Side-chain recognition between a minibinder and a DUF736 protein

The starting design was a 74-residue minibinder that lay with two helices and an N-terminal loop against the strands and adjoining loops of its target, a DUF736 domain-containing protein from Nitrobacteraceae. All structures and binding effects described here were predicted by computation, not measured in a laboratory.

Target sequence: MIIGNFTYDKKADTYAGDITTLTFQRGEVQIRPAEKTGAAKEPDYRIVTQTPNGTVEFGAAWDRKSEAGKSFLSVQIDDPALGEPLNAALFVTENGKGATLIWSRYKKKTVSD

Starting design: NNNDYDFSDEFFENLLQDLRQELAQAKRLLRRGRNLSGARRRQIRARIRQVRRAIRILEEEVRARRRRRRRKNQ

In silico complex, binder last:
């Protein structure tokens, strides 16, 4: 399902938009480049929103390459109102100016039973 | 925080199925929706365009993953 709509600012490498689920609705969401420290598996982006008490970080994203050769972001968001971290994919539109956040009920299959 | 989340072939196939269901639902809403405001109709049409774009991307990805599986099985 589509849970978010973003515009992409290529000069700033920043996505701006909204995320909406049944229990989570937030405008003024930004996906901003993260500072690189050289640590393994560090995020490429931080996900923040604006609140009356200031900017709140509630997620991260990682650059990925799809099998078809397209770049996309692996997005993870977490908040006390979520029962568990939410994993979704962010795909840039064909014109490169928009992006769509897509979530599926499919859960990662574990090796255990 | 590590990024061990592996987007499996099933993940992309389920995403595509979910998007196709969402597209069908949005189209039904436009056809059968009585008393929809102009603003509401514009929202639904924008949603349909967005879903169609996502479907095109995911169809390419699912096809690529199916081709990879066939080569691996040969």
């Amino acid at each position: 399902m589509i849970i978010g709509n973003f515009t992409y600012d290529k000069k700033a490498d920043t996505y701006a938009g909204d995320i909406t689920t049944l229990t989570f609705q937030r405008g003024e969401v930004q996906i901003r480049p993260a500072e690189k420290t050289g640590a393994a598996k560090e995020p490429d982006y931080r996900i923040v929103t604006q609140t009356p008490n200031g900017t709140v970080e509630f997620g991260a994203a990682w650059d990925r390459k799809s099998e078809a050769g397209k770049s996309f972001l692996s997005v993870q968001i977490d908040d006390p109102a979520l029962g568990e971290p939410l994993n979704a994919a962010l795909f840039v539109t064909e014109n490169g100016k928009g992006a769509t956040l897509i979530w599926s009920r499919y859960k990662k299959k574990t090796v255990s039973d | 925080n590590n990024n061990d989340y592996d987007f499996s072939d099933e993940f992309f196939e389920n995403l595509l199925q979910d998007l196709r269901q969402e597209l069908a639902q949005a189209k039904r809403l436009l056809r059968r929706g009585r008393n929809l405001s102009g603003a509401r109709r514009r929202q639904i049409r924008a949603r349909i365009r967005q879903v169609r774009r996502a479907i095109r991307i995911l169809e390419e990805e699912v096809r690529a993953r199916r081709r990879r599986r066939r080569r691996k099985n040969q």

The binder's loop placed Phe7 against the target's Phe72 and Ser74. Its first helix set Leu15 and Leu19 against the target's Ile102, while its second ran from the target's Ile2, past Phe91, to the region around Glu67. Each step introduced one or more substitutions into the parent sequence, meaning the best design up to that point.

The first step, L19W, was worth a look because it impaired predicted binding. Leu19, in the first helix, had rested against the target's Ile102, but with tryptophan there the binder could not be placed reliably. The indole may have been too bulky for the site, though no dependable structure was available to show this.

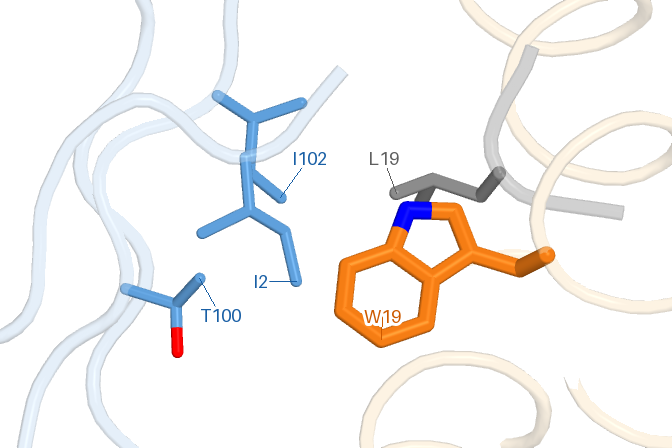
L19W near the target's Ile2, Thr100 and Ile102, with the old side chain gray, the new one orange and target residues blue. Each close-up shows one of several predicted models, with close polar atoms joined by dashes; the text follows the consensus of the predictions, so the two can differ.

Judged against the parent sequence, L15M conferred improved binding in the model and was carried forward. Methionine kept this first-helix position against the target's Ile102 and Ser104 but gave up the contact with Trp103, and the binder's Glu10 gained a hydrogen bond to the target's Tyr106. A flexible, unbranched chain may have settled onto the strand more easily than leucine.

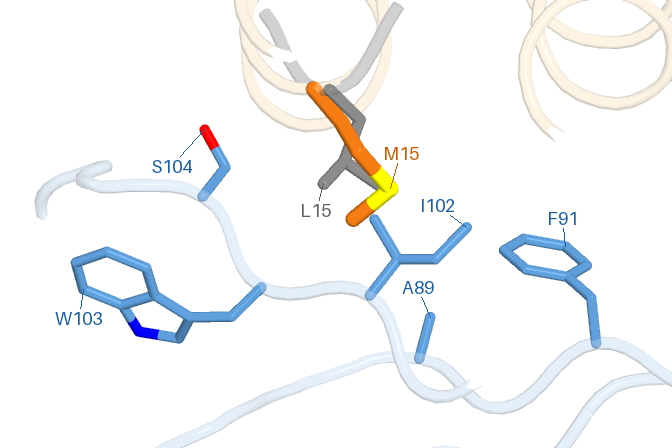
L15M with the target's Ile102, Trp103 and Ser104.

Introduced together, F11G, N14S and R53F produced a large predicted gain in binding, and all three entered the parent sequence. In the first helix, Gly11 gave up phenylalanine's packing against the target's Tyr106, while Ser14, like the asparagine before it, only grazed that loop. In the second, Arg53 had found no lasting partner, whereas Phe53 lay against the target's Thr93 and Glu94. The binder's Asp18 also traded a hydrogen bond to the target's Ser104 for a salt bridge with Arg105. Burial of the new ring plausibly helped, but the contributions could not be separated.

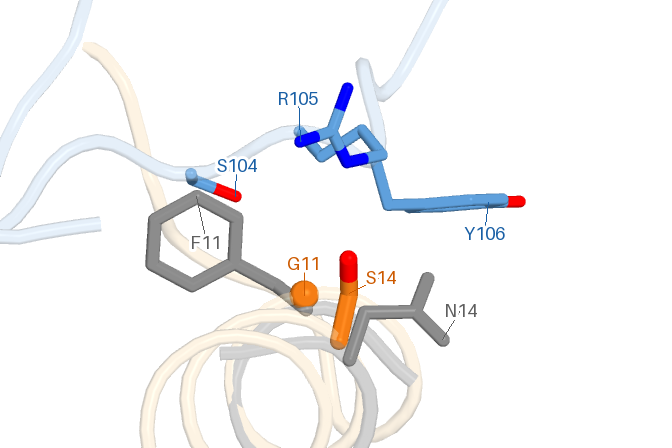
F11G and N14S with the target's Ser104, Arg105 and Tyr106.

With M15L, R47E and R68N, predicted affinity decreased sharply. Leu15 again touched the target's Trp103. In the second helix, Glu47 lost arginine's faint contact with the target's Ile2, and Asn68 offered Glu67 a hydrogen bond in place of a salt bridge. The binder's Phe7 also lost much of its packing. The result agreed with the earlier preference for Met15, although the lost charge pair could also have mattered.

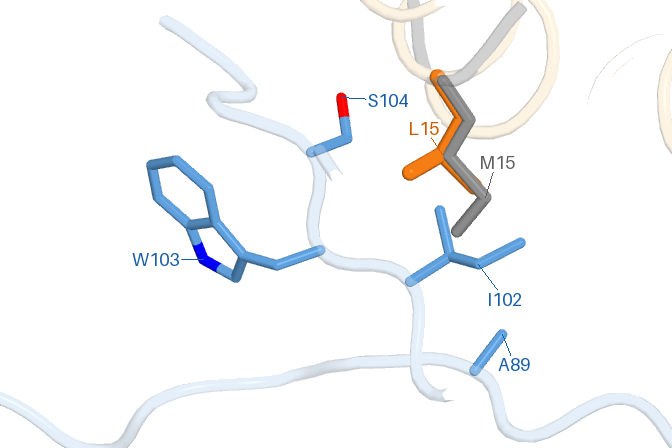
M15L with the target's Ala89, Ile102, Trp103 and Ser104.

By the model's reckoning, the A54M variant was about as good a binder as the parent sequence, which stayed unchanged. Ala54, in the second helix, had scarcely reached the target's Ile102, while methionine extended to Phe91, Thr100 and Ile102. There was evidently room for a larger side chain, but the added packing brought no net benefit, perhaps because the salt bridge between the binder's Asp18 and the target's Arg105 was lost.

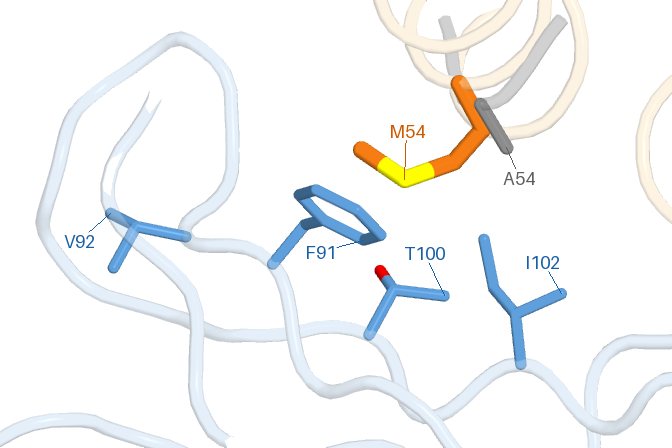
A54M with the target's Phe91, Val92, Thr100 and Ile102.

The E22Q variant was predicted to be a worse binder than the parent sequence. Glu22, in the first helix, had lain against the target's Met1 and hydrogen-bonded to the backbone of Ile2. Glutamine merely brushed both, and the binder's Asp18 lost its salt bridge. Since the two side chains are nearly the same size, the difference probably lay in the carboxylate, a stronger acceptor for a backbone NH than a neutral amide.

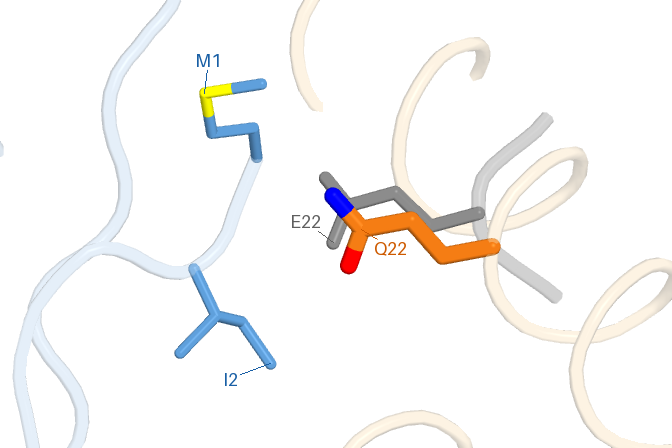
E22Q with the target's Met1 and Ile2.

The combination of N3S, Y5G and D6L, all in the binder's loop, impaired computed binding. Tyr5 had touched the target's Asn87 and made a backbone hydrogen bond to Ser74, and Gly5 kept neither. Ser3 and Leu6, replacing residues with only glancing contacts, now met the target's Asn87, with Leu6 also reaching Ala88 and Ser104. These gains apparently did not repay the rearrangement of a loop that glycine may have made more flexible.

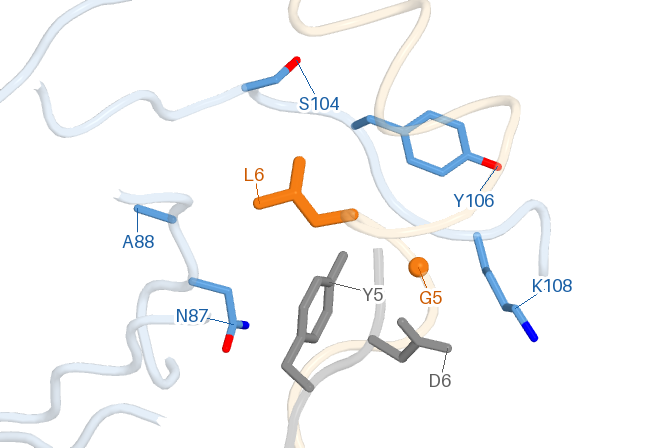
Y5G and D6L with the target's Asn87, Ala88, Ser104, Tyr106 and Lys108, the old binder laid onto the new pose.

Relative to the parent sequence, F7L, E60Q and R68L conferred diminished binding in the prediction. The binder's Phe7 had spread across the target's Phe72, Ser74, Asn87, Ala88, Ala89 and Ser104, of which leucine retained only Ala89. Position 60 remained marginal to the interface, and Leu68 touched the target's Glu67 without being able to form a salt bridge. Either the lost aromatic surface or the lost charge could have been responsible.

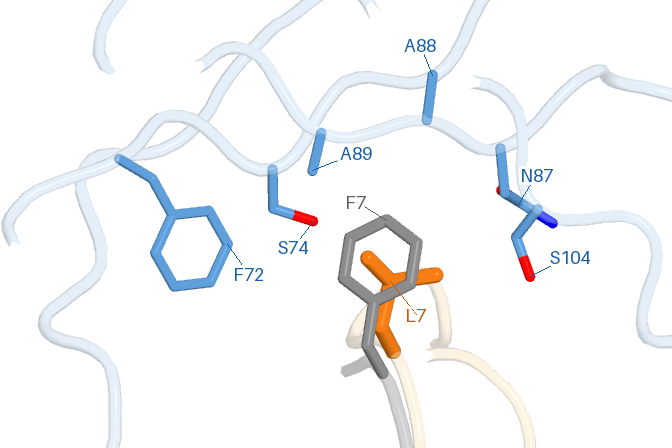
F7L with the target's Phe72, Ser74, Asn87, Ala88, Ala89 and Ser104.

Introduced into the parent sequence, D4P, F12W and R47Q produced no net change in predicted binding and were not kept. Asp4 had only skimmed the target's Lys41, whereas Pro4 lay against Trp62 and made backbone hydrogen bonds to Ser74 and Lys108. Trp12 added the target's Phe91 to the existing contact with Phe72, while Gln47 lost touch with Ile2. A more extensive interface was therefore not necessarily a better one.

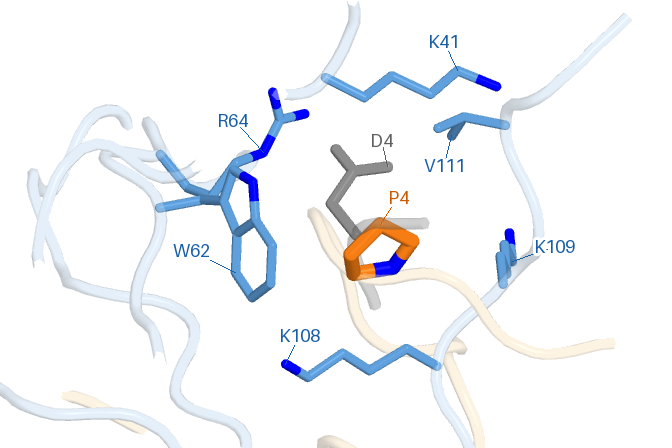
D4P with the target's Lys41, Trp62, Arg64 and Lys108.

The computed affinity of the variant carrying D6E, F7W and R65N decreased greatly. Glu6 lost aspartate's slight contact with the target's Lys108. Trp7 gained a hydrogen bond to the target's Ser74 but no longer lay against Asn87 or Ser104. Asn65, in the second helix, still touched the target's Glu67, though without arginine's positive charge. An ill-fitting indole and weaker electrostatic attraction were both possible causes.

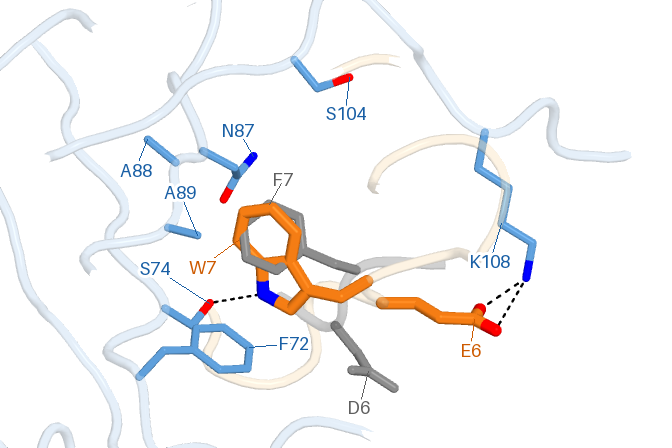
F7W and D6E with the target's Phe72, Ser74, Asn87, Ala88, Ala89, Ser104 and Lys108.

By the model's estimate, D4P, F7V and E22Q together made a far weaker binder. This time Pro4, like aspartate, only skimmed the target's Lys41, so its earlier contacts had depended on context. Val7 made just faint contact with the patch that phenylalanine had covered, and Gln22 again lacked the hydrogen bond to the target's Ile2. Valine's small size probably compounded the cost already seen for E22Q alone.

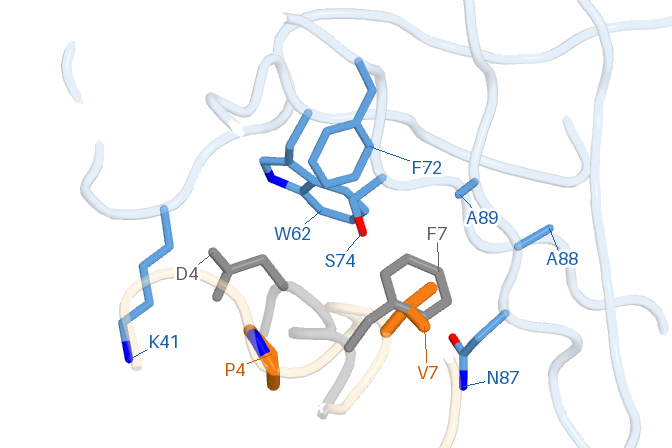
F7V and D4P with the target's Lys41, Phe72, Ser74, Asn87, Ala88 and Ala89.

Toward this target, the variant with D6E, L19Y and R47M was predicted to be a much worse binder. Glu6 stayed peripheral, and Met47 had no persistent partner. Tyr19 kept leucine's contacts with the target's Ile2 and Ile102 and added hydrogen bonds to the backbone of Met1 and Ile2, but the binder's Glu22 lost its own bond to Ile2. Taken with L19W, this suggested that a large ring at position 19 disturbed its surroundings.

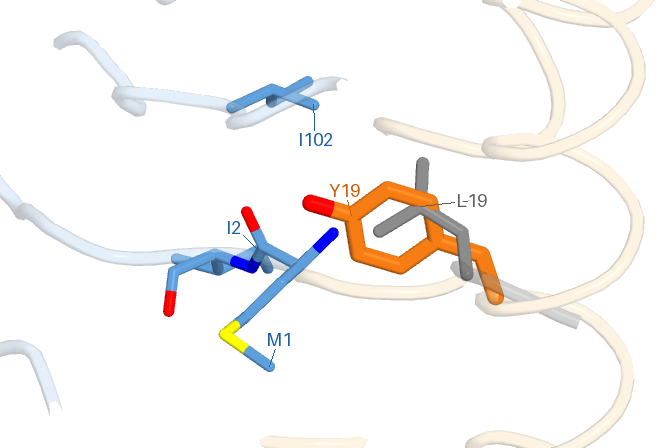
L19Y with the target's Met1, Ile2 and Ile102.

R65K merited attention because it severely impaired predicted binding. Lysine preserved both the positive charge and the contact with the target's Glu67, so the local contacts did not explain the result. Farther away, the binder's Phe7, Glu22 and Phe53 lost interactions with the target's Asn87, Ile2 and Glu94, respectively. Arginine may have helped to hold the whole binder in register.

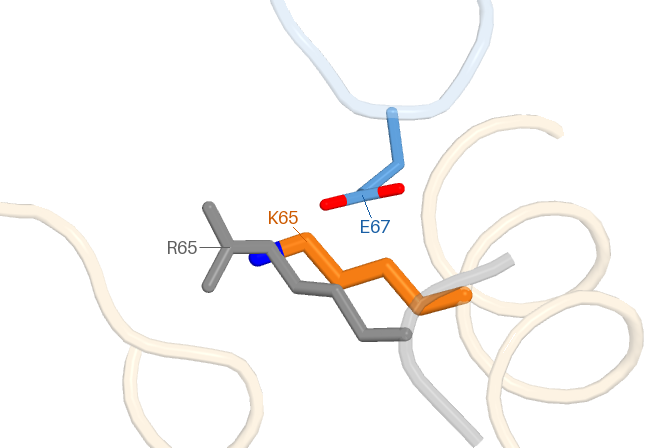
R65K with the target's Glu67.

Judged against the parent sequence, Y5L, E61H and A64K conferred greatly diminished binding in the model. Leu5 reached the target's Ala88 and Ser104 but lacked the backbone bond to Ser74. In the second helix, Glu61 had hydrogen-bonded to the target's Ser66 and to the backbone of Glu67 and Ala68. Histidine kept only the bond to Ser66 and lay toward Lys70, Phe72 and Phe91. Lys64 lost alanine's close fit against the target's Glu67 and Ala68. The binder shifted, bringing its Asp9 near the like-charged Glu67 of the target, possibly because its hold on that loop had loosened.

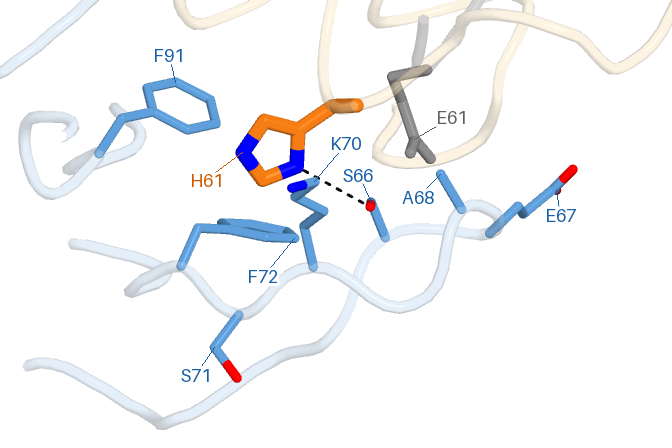
E61H with the target's Ser66, Glu67, Ala68, Lys70, Phe72 and Phe91.

Introduced together, F12L, E22Q and E61K produced a large loss in predicted binding, and no trustworthy bound arrangement emerged. The binder's Phe12 had rested against the target's Phe72, while Glu22 and Glu61 had bonded to the target's backbone at opposite ends of the interface. Lysine cannot accept such hydrogen bonds, so weakening both attachments at once was a plausible, if unconfirmed, explanation.

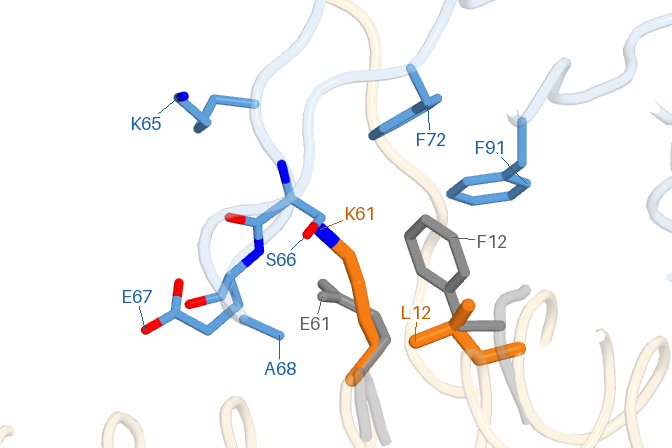
E61K and F12L with the target's Ser66, Glu67, Ala68, Phe72 and Phe91, the variant laid onto the earlier design's pose.

The A54H variant's predicted affinity increased, and it became the parent sequence. Where alanine had hardly reached the target, histidine lay against Phe91, Thr100 and Ile102, as methionine had, and also hydrogen-bonded to Thr100. The binder's Asp18 kept its salt bridge, and its Ser14 settled against the target's Tyr106. The comparison with methionine suggested that this site rewarded a side chain that both filled the space and engaged the threonine.

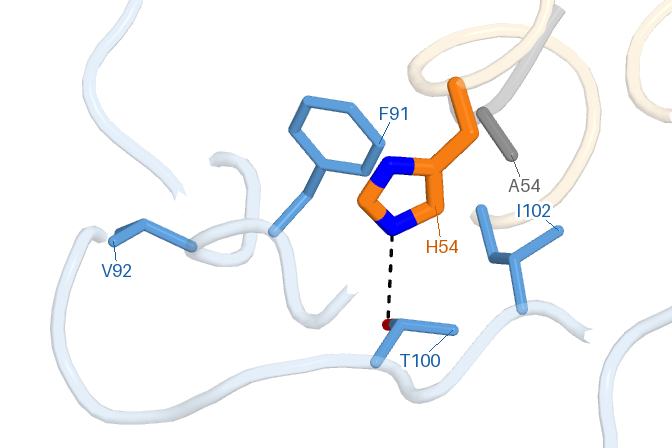
A54H with the target's Phe91, Val92, Thr100 and Ile102.

By the model's reckoning, the E10L variant was a weaker binder than the new parent sequence. Glu10, in the first helix, had lain against the target's Tyr106, whereas leucine met Ser74 and Ala89, within the patch used by the binder's Phe7. The binder's Tyr5 lost its hold on the target's Trp62 and Ser74, and its Asp6 lost a salt bridge with Arg64. The new hydrophobic contact seemed to come at the expense of the loop.

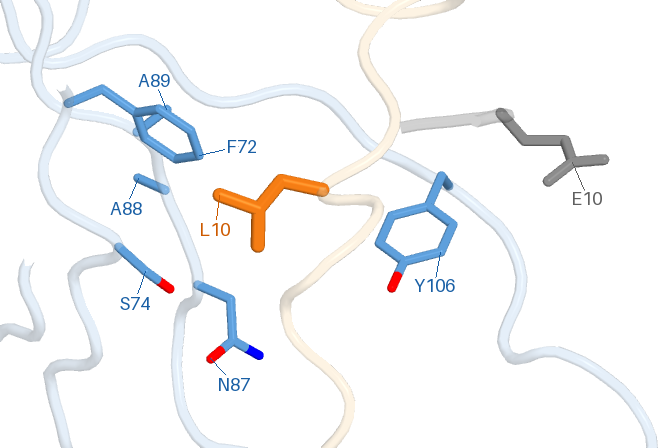
E10L with the target's Ser74, Ala89 and Tyr106, the old binder laid onto the new pose.

The variant combining E22Q, R47Q and F53R was computed to be a far worse binder. Gln22 lost the backbone bond to the target's Ile2, Gln47 lost arginine's packing against the same residue, and Arg53 did not replace phenylalanine against Thr93 and Glu94. This was consistent with a useful role for Phe53, although E22Q had been unfavorable by itself.

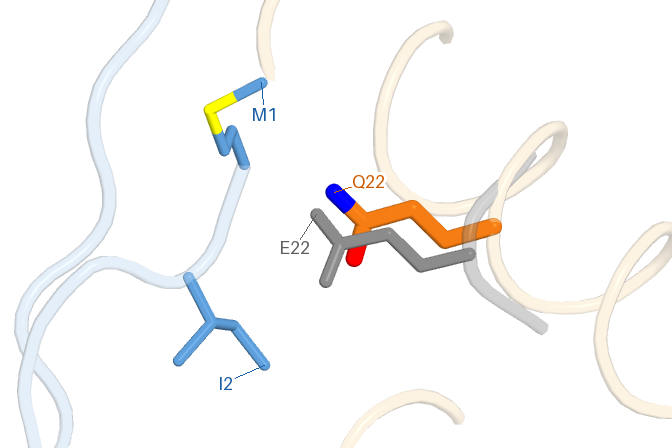
E22Q with the target's Met1 and Ile2.

The best design overall carried F11G, N14S, L15M, R53F and A54H. It was predicted to bind far better than the starting design, and its interface was modelled with confidence.

Final design: NNNDYDFSDEGFESMLQDLRQELAQAKRLLRRGRNLSGARRRQIRARIRQVRFHIRILEEEVRARRRRRRRKNQ

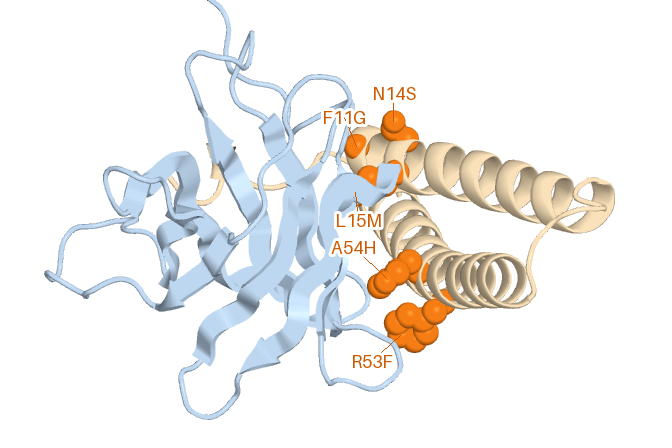
The whole final complex, with the target pale blue, the binder pale orange and the side chains that differ from the start as orange spheres.

The predictions favored closely fitted side chains across the target's strands. These were methionine at binder position 15 and leucine at 19 against Ile102, Ile57 and Leu58 against Phe91, and histidine at 54, where it could both pack and bond to Thr100. Phenylalanine was favored at 7, on the patch around the target's Phe72 and Ala89, and at 53, against Thr93 and Glu94, although neither position was varied alone.

Around this core, the predictions favored glutamate at binder position 22 for the target's N-terminal backbone and, on less direct evidence, at 61 for the backbone of Glu67 and Ala68. Near the target's Glu67, the preferred binder had a small residue at 64 and arginines at 65 and 68. The changes to avoid, as modelled, were large aromatics at 19, leucine at 10, and even the conservative replacements of Glu22 by glutamine and Arg65 by lysine. New contacts tended to help only when these existing attachments survived.